Student: How does a binder grip an exposed strand rich in small, polar serines, with hydrophobic patches and mixed charges around it? That is the problem at this site on a lipoprotein SmpA/OmlA domain-containing protein from Bacteria candidate phyla.

The target sequence: MTMRRHPVLLALAVLAATACALHPGRMFPSPEPGEITVNTTDKGALVRMFGEPYQVGLDSGDQTWRWFYAEYGVRGEASKDLTVRFNPNGTVKSYSFSSNFPDDMKRLR

The starting minibinder, 70 residues long: GRYLVEIETENGLYRAVFDRDDDDGRFPVRLNNRLYSVVIEDDGRYRARIFPDDGDEARFRARVFPRDDQ

Here is the predicted structure of the unmutated complex.
């Protein structure tokens, strides 16, 4: 006699995997205006503000750190990205923050 | 200087802030989970040119608002 409970367990596992795929990246708090100051903010401050970077890399010999988070929904996708390029001494040389999340859209005016 | 850029995409409007100290005016942005480079031209007109990693300039409409108060 085959147990009928296995199909329910499989369905739950599929639902859980699908939910995880809807949120690529890792959630991070969006930067406030003036929170990051070029030539002043350093790596330690960024980790305290935003947590560990999602990705590290190089851009023309300069180290870069990236934070990224996205959500997929019925109305399309929302995403945000913070990318920081560093001076050799570990301070911010430049940064880019982009978002279409509603709260960020209101804040980025 | 600092720039606010509005970028119209198929997924709607994005707002981005870019800040730099020097003349390397290329800024990465992620739009619809794809990475682009934004180049801001300030030759008397503030214009954003947006490039995918290995292709021709993207045809997104963009508006640039300088945010330096000086």
């Amino acid at each position: 006699m085959t147990m009928r409970r296995h199909p329910v367990l499989l369905a739950l596992a599929v639902l859980a995997a699908t939910a995880c795929a809807l949120h690529p990246g890792r959630m991070f708090p969006s930067p406030e205006p003036g929170e990051i100051t070029v030539n002043t903010t350093d790596k330690g401050a960024l980790v305290r503000m935003f947590g560990e970077p999602y990705q590290v890399g190089l851009d023309s010999g300069d180290q870069t750190w990236r934070w990224f988070y996205a959500e997929y929904g019925v109305r399309g996708e929302a995403s945000k990205d913070l990318t920081v390029r560093f001076n050799p001494n570990g301070t911010v040389k430049s940064y880019s923050f982009s978002s279409n999340f509603p709260d960020d859209m209101k804040r980025l005016r | 200087g600092r720039y606010l850029v509005e970028i119209e995409t198929e997924n709607g409007l994005y707002r981005a802030v870019f800040d730099r100290d020097d003349d390397d005016g290329r800024f990465p942005v992620r739009l619809n989970n794809r990475l682009y480079s934004v180049v801001i031209e300030d030759d008397g007109r503030y214009r954003a040119r947006i490039f995918p990693d290995d292709g021709d300039e993207a045809r997104f409409r963009a508006r640039v608002f300088p945010r330096d108060d000086q």

Tutor: The binder's second strand pairs backbone to backbone with target Y95, F97 and S99, while its third strand and loops add contacts alongside. Every structure and binding verdict here is computed, not measured.

Student: Binder L13 rests against target M105, and binder A16 against target S98. What does L13→Y + A16→F do?

Tutor: The variant is far less likely to bind, by the model, and cannot be placed reliably. A bulky ring may crowd the paired strands, but neither edit can be blamed alone.

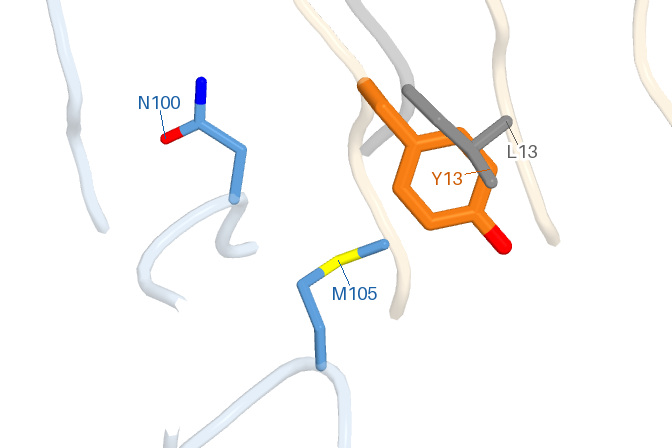
L13→Y laid onto the earlier pose near target N100 and M105, with the old side chain gray, the new orange and target residues blue. The close-ups each come from a single predicted structure, whose polar contacts are dashed; some don't hold up in repeat predictions, and the text doesn't count them.

Student: And V17→P? The valine pairs with target F97's backbone and touches L108.

Tutor: It is predicted to impair binding severely, leaving no trustworthy pose. Proline lacks an amide hydrogen and constrains the backbone, so it probably breaks the pairing.

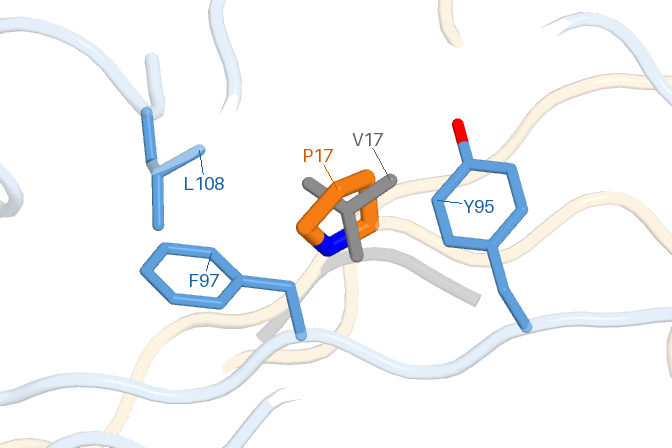
V17→P laid onto the earlier pose, beside target Y95, F97 and L108.

Student: Binder R30 touches target F68 and forms a salt bridge with D81, close to the positive R66. What about R30→E?

Tutor: Binding becomes far less likely, by the model. Glutamate bridges to target R66 but now faces the negative D81. That repulsion may contribute, along with contacts lost at target V38 and R109.

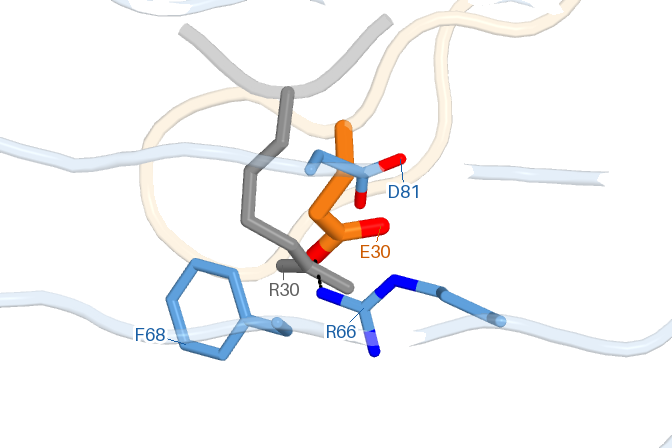
R30→E among target R66, F68 and D81.

Student: How does D21→T + D22→W fare? The first aspartate touches target V38 and hydrogen-bonds to N39; the second grazes K93.

Tutor: The pair is predicted to impair binding. Tryptophan reaches target R85 and S94, but threonine holds no lasting contact, and third-strand packing on target T83 and F68 disappears. The losses seem to outweigh the gains.

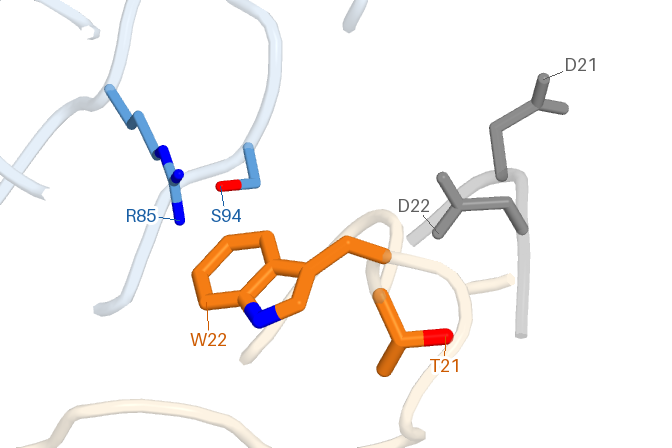
D21→T + D22→W near target R85 and S94, with the old binder laid onto the new pose.

Student: Consider F27→T + N33→R. The phenylalanine skims target S94 to S96, and the asparagine meets F68.

Tutor: By the model, this variant is less likely to bind. Arginine packs against target Y72 and hydrogen-bonds to it, while threonine hardly engages. These contacts don't explain the decline.

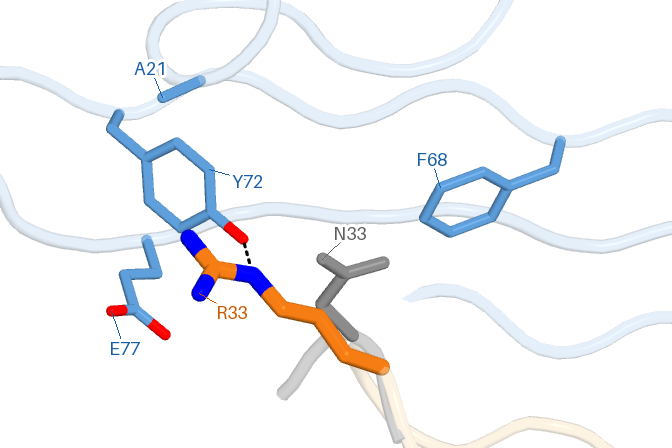
N33→R near target F68, Y72 and E77.

Student: What about V17→L, at the valine that pairs with target F97 and touches L108?

Tutor: This is predicted to improve binding, and it replaces the start as the working design. Leucine preserves the pairing and settles against target P33 and Y95, suggesting that extra reach suits this hydrophobic patch.

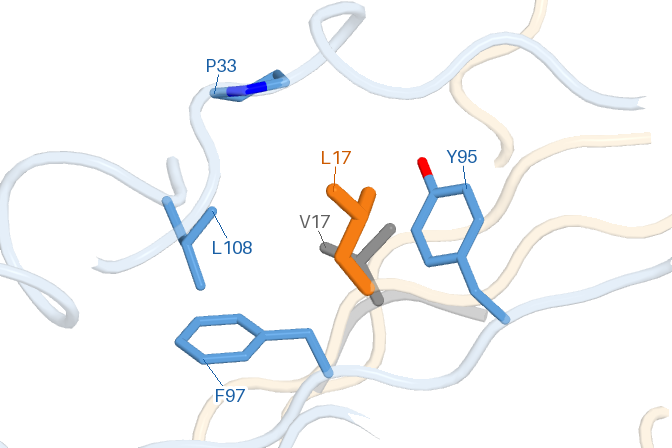
V17→L with target P33, Y95, F97 and L108.

Student: From there, what does D21→W + N33→Y do? The aspartate hydrogen-bonds to target N39, and the asparagine now only brushes F68.

Tutor: Predicted binding is about the same, so neither edit stays. Tryptophan touches target N39 and pairs with K93's backbone, while tyrosine lies against F68 and Y72. Extra contact need not bring a benefit.

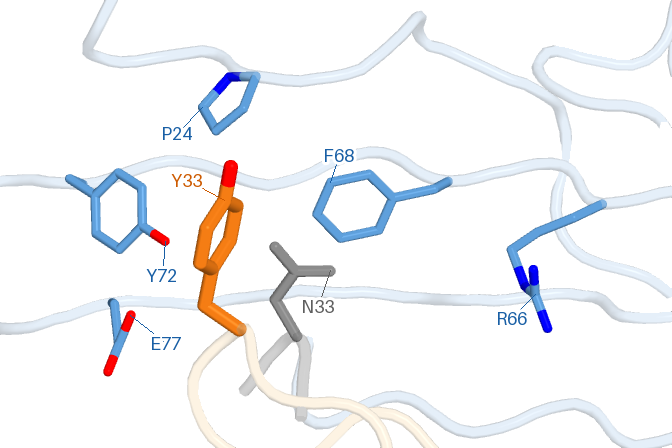
N33→Y near target R66, F68, Y72 and E77.

Student: And R15→K + R20→D? Binder R15 pairs with target S99, and both packs against M105 and L108 and hydrogen-bonds to their backbones. Binder R20 touches target S94. They lie near target R109 and R85, respectively.

Tutor: The variant is more likely to bind, by the model, and both edits join the working design. Those contacts survive, while both close encounters between positive charges vanish. Reduced repulsion is a plausible reason.

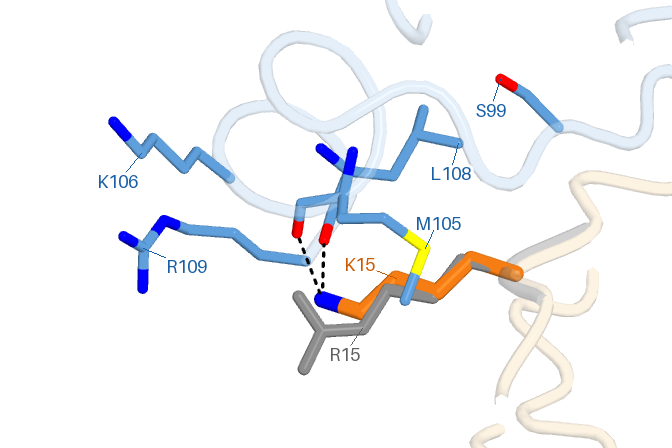
R15→K beside target S99, M105, L108 and R109.

Student: What happens with K15→R alone, replacing the lysine that holds target S99, M105 and L108?

Tutor: The reversal is predicted to impair binding, so lysine itself earns some credit. Arginine keeps most contacts but misses the hydrogen bond to target L108. Its broad charged tip may fit less well here.

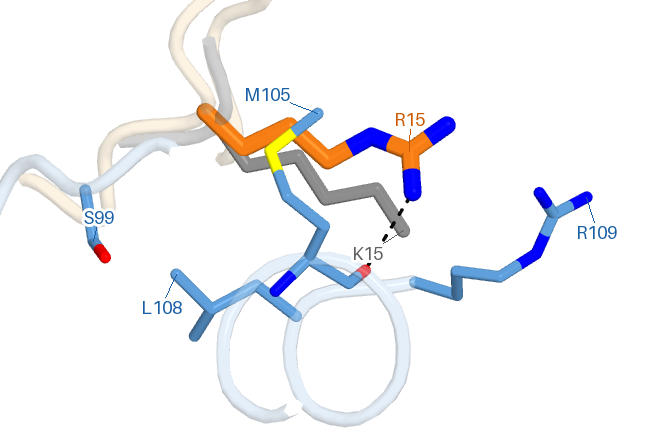
K15→R beside target S99, M105, L108 and R109.

Student: And K15→V, starting from those same lysine contacts?

Tutor: Modelled binding hardly changes, and lysine stays. Valine retains the pairing and packing without either side-chain hydrogen bond, while binder E6 gains a salt bridge to target R109. Those hydrogen bonds therefore seem dispensable, or at least replaceable.

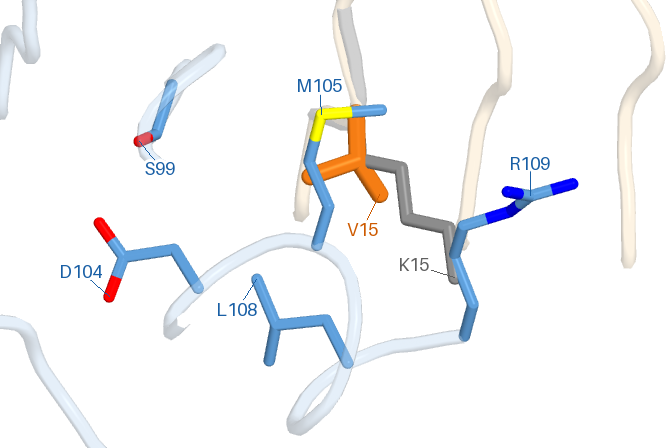
K15→V near target S99, M105, L108 and R109.

Student: Take K15→S + F18→Q. The lysine lies across target M105 and L108, and the phenylalanine against S96.

Tutor: Together they are predicted to impair binding greatly. Serine still pairs with target S99 but loses L108, and glutamine only skims the target strand. Lost nonpolar packing is a likely cause, though either edit could be responsible.

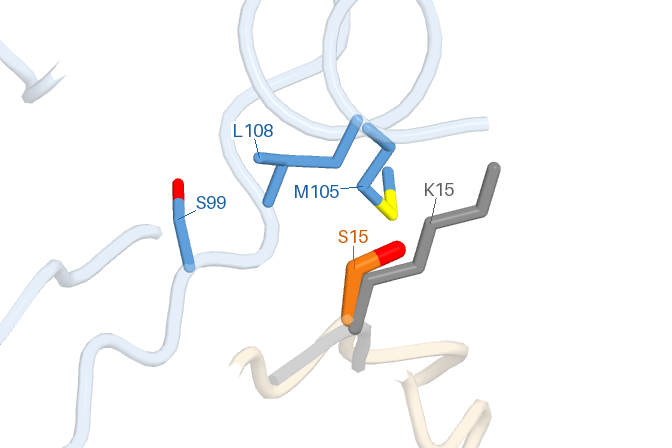
K15→S with target S99, M105 and L108.

Student: Binder D20 touches target S94. How does D20→Y turn out?

Tutor: It is about as likely to bind, by the model, and is not kept. Tyrosine also touches target S94, so a negative charge seems unnecessary here.

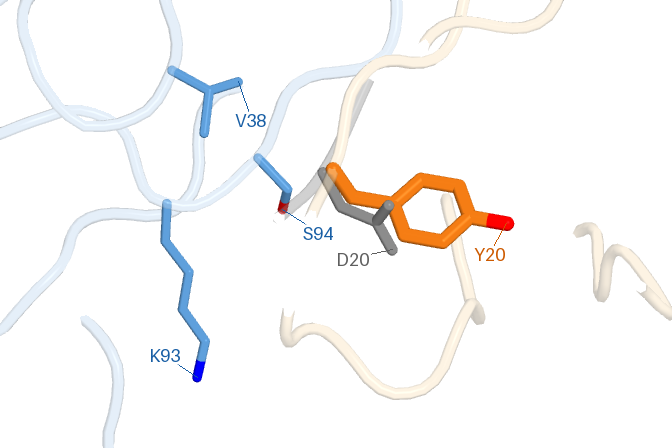
D20→Y near target V38, K93 and S94.

Student: What of F18→L + D19→E? The phenylalanine meets target S96, while the aspartate touches V38 and Y95 and pairs with Y95's backbone.

Tutor: These edits are predicted to improve binding, and both enter the working design. Their old contacts persist, glutamate adds a hydrogen bond to target Y95, and the binder's third strand gains contacts with target R85. Glutamate's reach or repacking around leucine could explain it; the two are not separated.

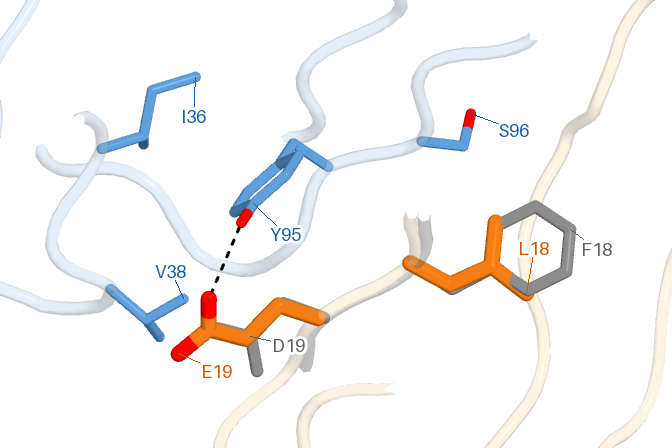
F18→L + D19→E with target I36, V38, Y95 and S96.

Student: And A16→S, where alanine sits against target S98?

Tutor: Predicted binding holds level, so alanine remains. Serine adds a hydrogen bond to target S98, perhaps only repaying the cost of taking its hydroxyl out of water.

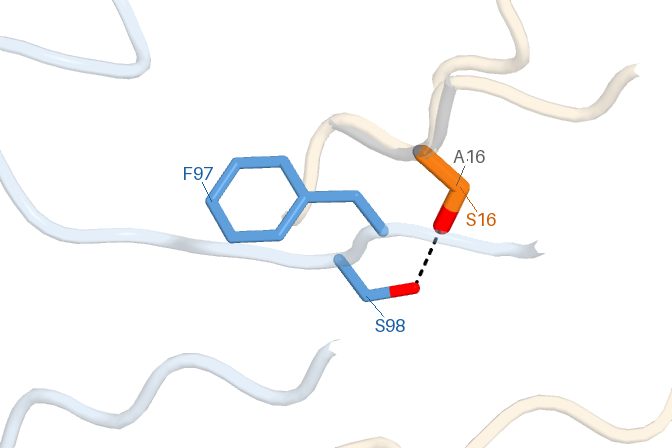
A16→S beside target F97 and S98.

Student: Does D20→E matter, lengthening the side chain that touches target S94?

Tutor: The model sees little difference, and aspartate stays. Glutamate merely brushes target V38, K93 and S94, and binder D23 loses its salt bridge to target K93. Position 20 again looks tolerant.

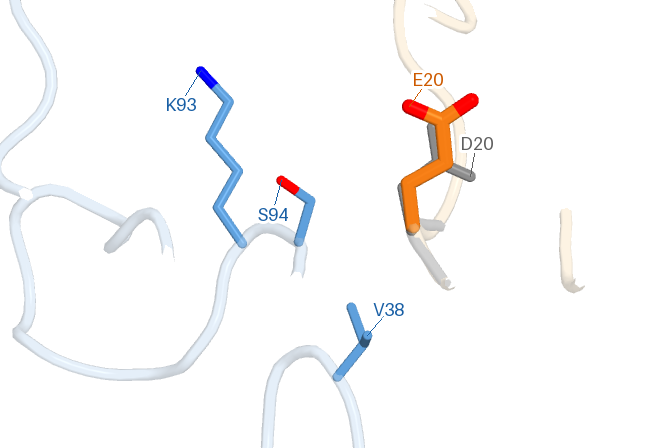
D20→E near target V38, K93 and S94.

Student: What about L13→P + Y14→W? The leucine touches target M105; the tyrosine hydrogen-bonds to S79 and lies against S99 and N100.

Tutor: Expected binding is essentially unchanged, and neither edit is adopted. Both replacements reach the same partners, though the hydrogen bond goes, as do salt bridges to target K93 and R85. Proline may be tolerated because position 13 lies outside the stretch paired with the target.

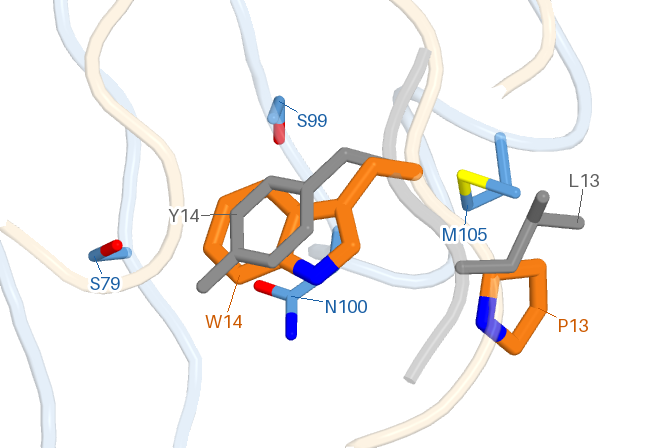
L13→P + Y14→W with target S79, S99, N100 and M105.

Student: And R2→Y + F27→W? The arginine grazes target G34 and Y95, and the phenylalanine now rests on S94.

Tutor: The prediction is much the same, so the working design stands. Tyrosine meets target P33, while tryptophan touches S96 and hydrogen-bonds to Y95's backbone. Binder R26 loses its bond to target R85, possibly offsetting those gains.

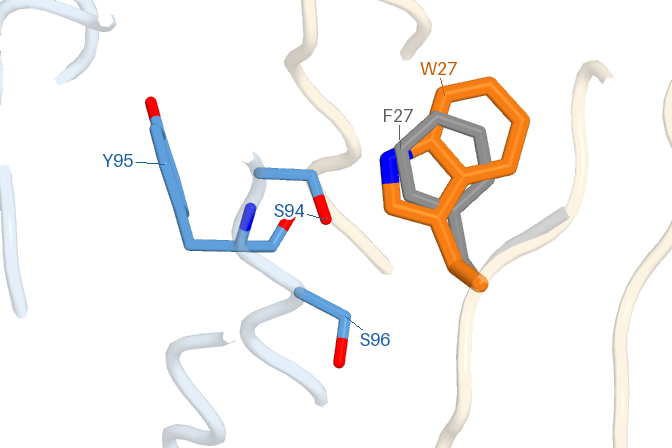
F27→W beside target S94, Y95 and S96.

Student: Binder L17 packs against target P33 and Y95 and pairs with F97. What does L17→F do?

Tutor: It leaves predicted binding about level, and leucine is retained. Phenylalanine makes the same contacts, suggesting that leucine already reaches far enough.

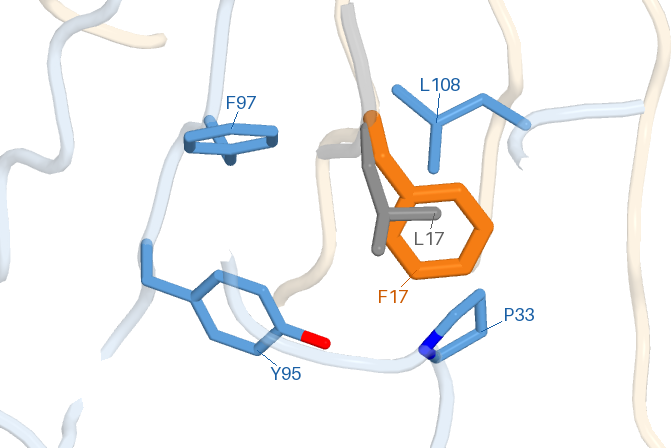
L17→F with target P33, Y95, F97 and L108.

Student: Which design is best overall?

Tutor: The one carrying R15→K + V17→L + F18→L + D19→E + R20→D. By the model, it is far more likely to bind than the start, and its interface is confidently predicted.

Its sequence: GRYLVEIETENGLYKALLEDDDDDGRFPVRLNNRLYSVVIEDDGRYRARIFPDDGDEARFRARVFPRDDQ

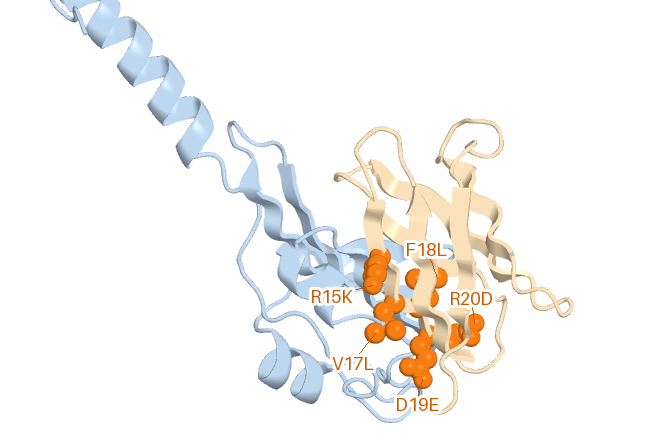
The whole final complex, with the target pale blue, the binder pale orange and side chains that differ from the start as orange spheres.

Student: So what does this target want from a binder?

Tutor: The predictions favor a strand whose positions 15, 17 and 19 pair with target S99, F97 and Y95. Binder position 15 suits lysine or valine against target M105 and L108, and position 17 suits leucine or phenylalanine against target P33 and Y95. Leucine at 18 and glutamate at 19 are favored together. Small residues fit at 16, while 20 accepts acids or tyrosine. Alongside, binder R30 lies against target D81, and the binder's acidic loop meets target N39, R85 and K93.

They disfavor proline at binder position 17, arginine at 15 and glutamate at 30. With less certainty about the individual edits, they also warn against aromatic replacements at 13 and 16 together, serine at 15 with glutamine at 18, and threonine at 21 or 27 in the pairs tried. Intact backbone pairing with well-fitted nonpolar packing appears to matter more than extra peripheral contacts.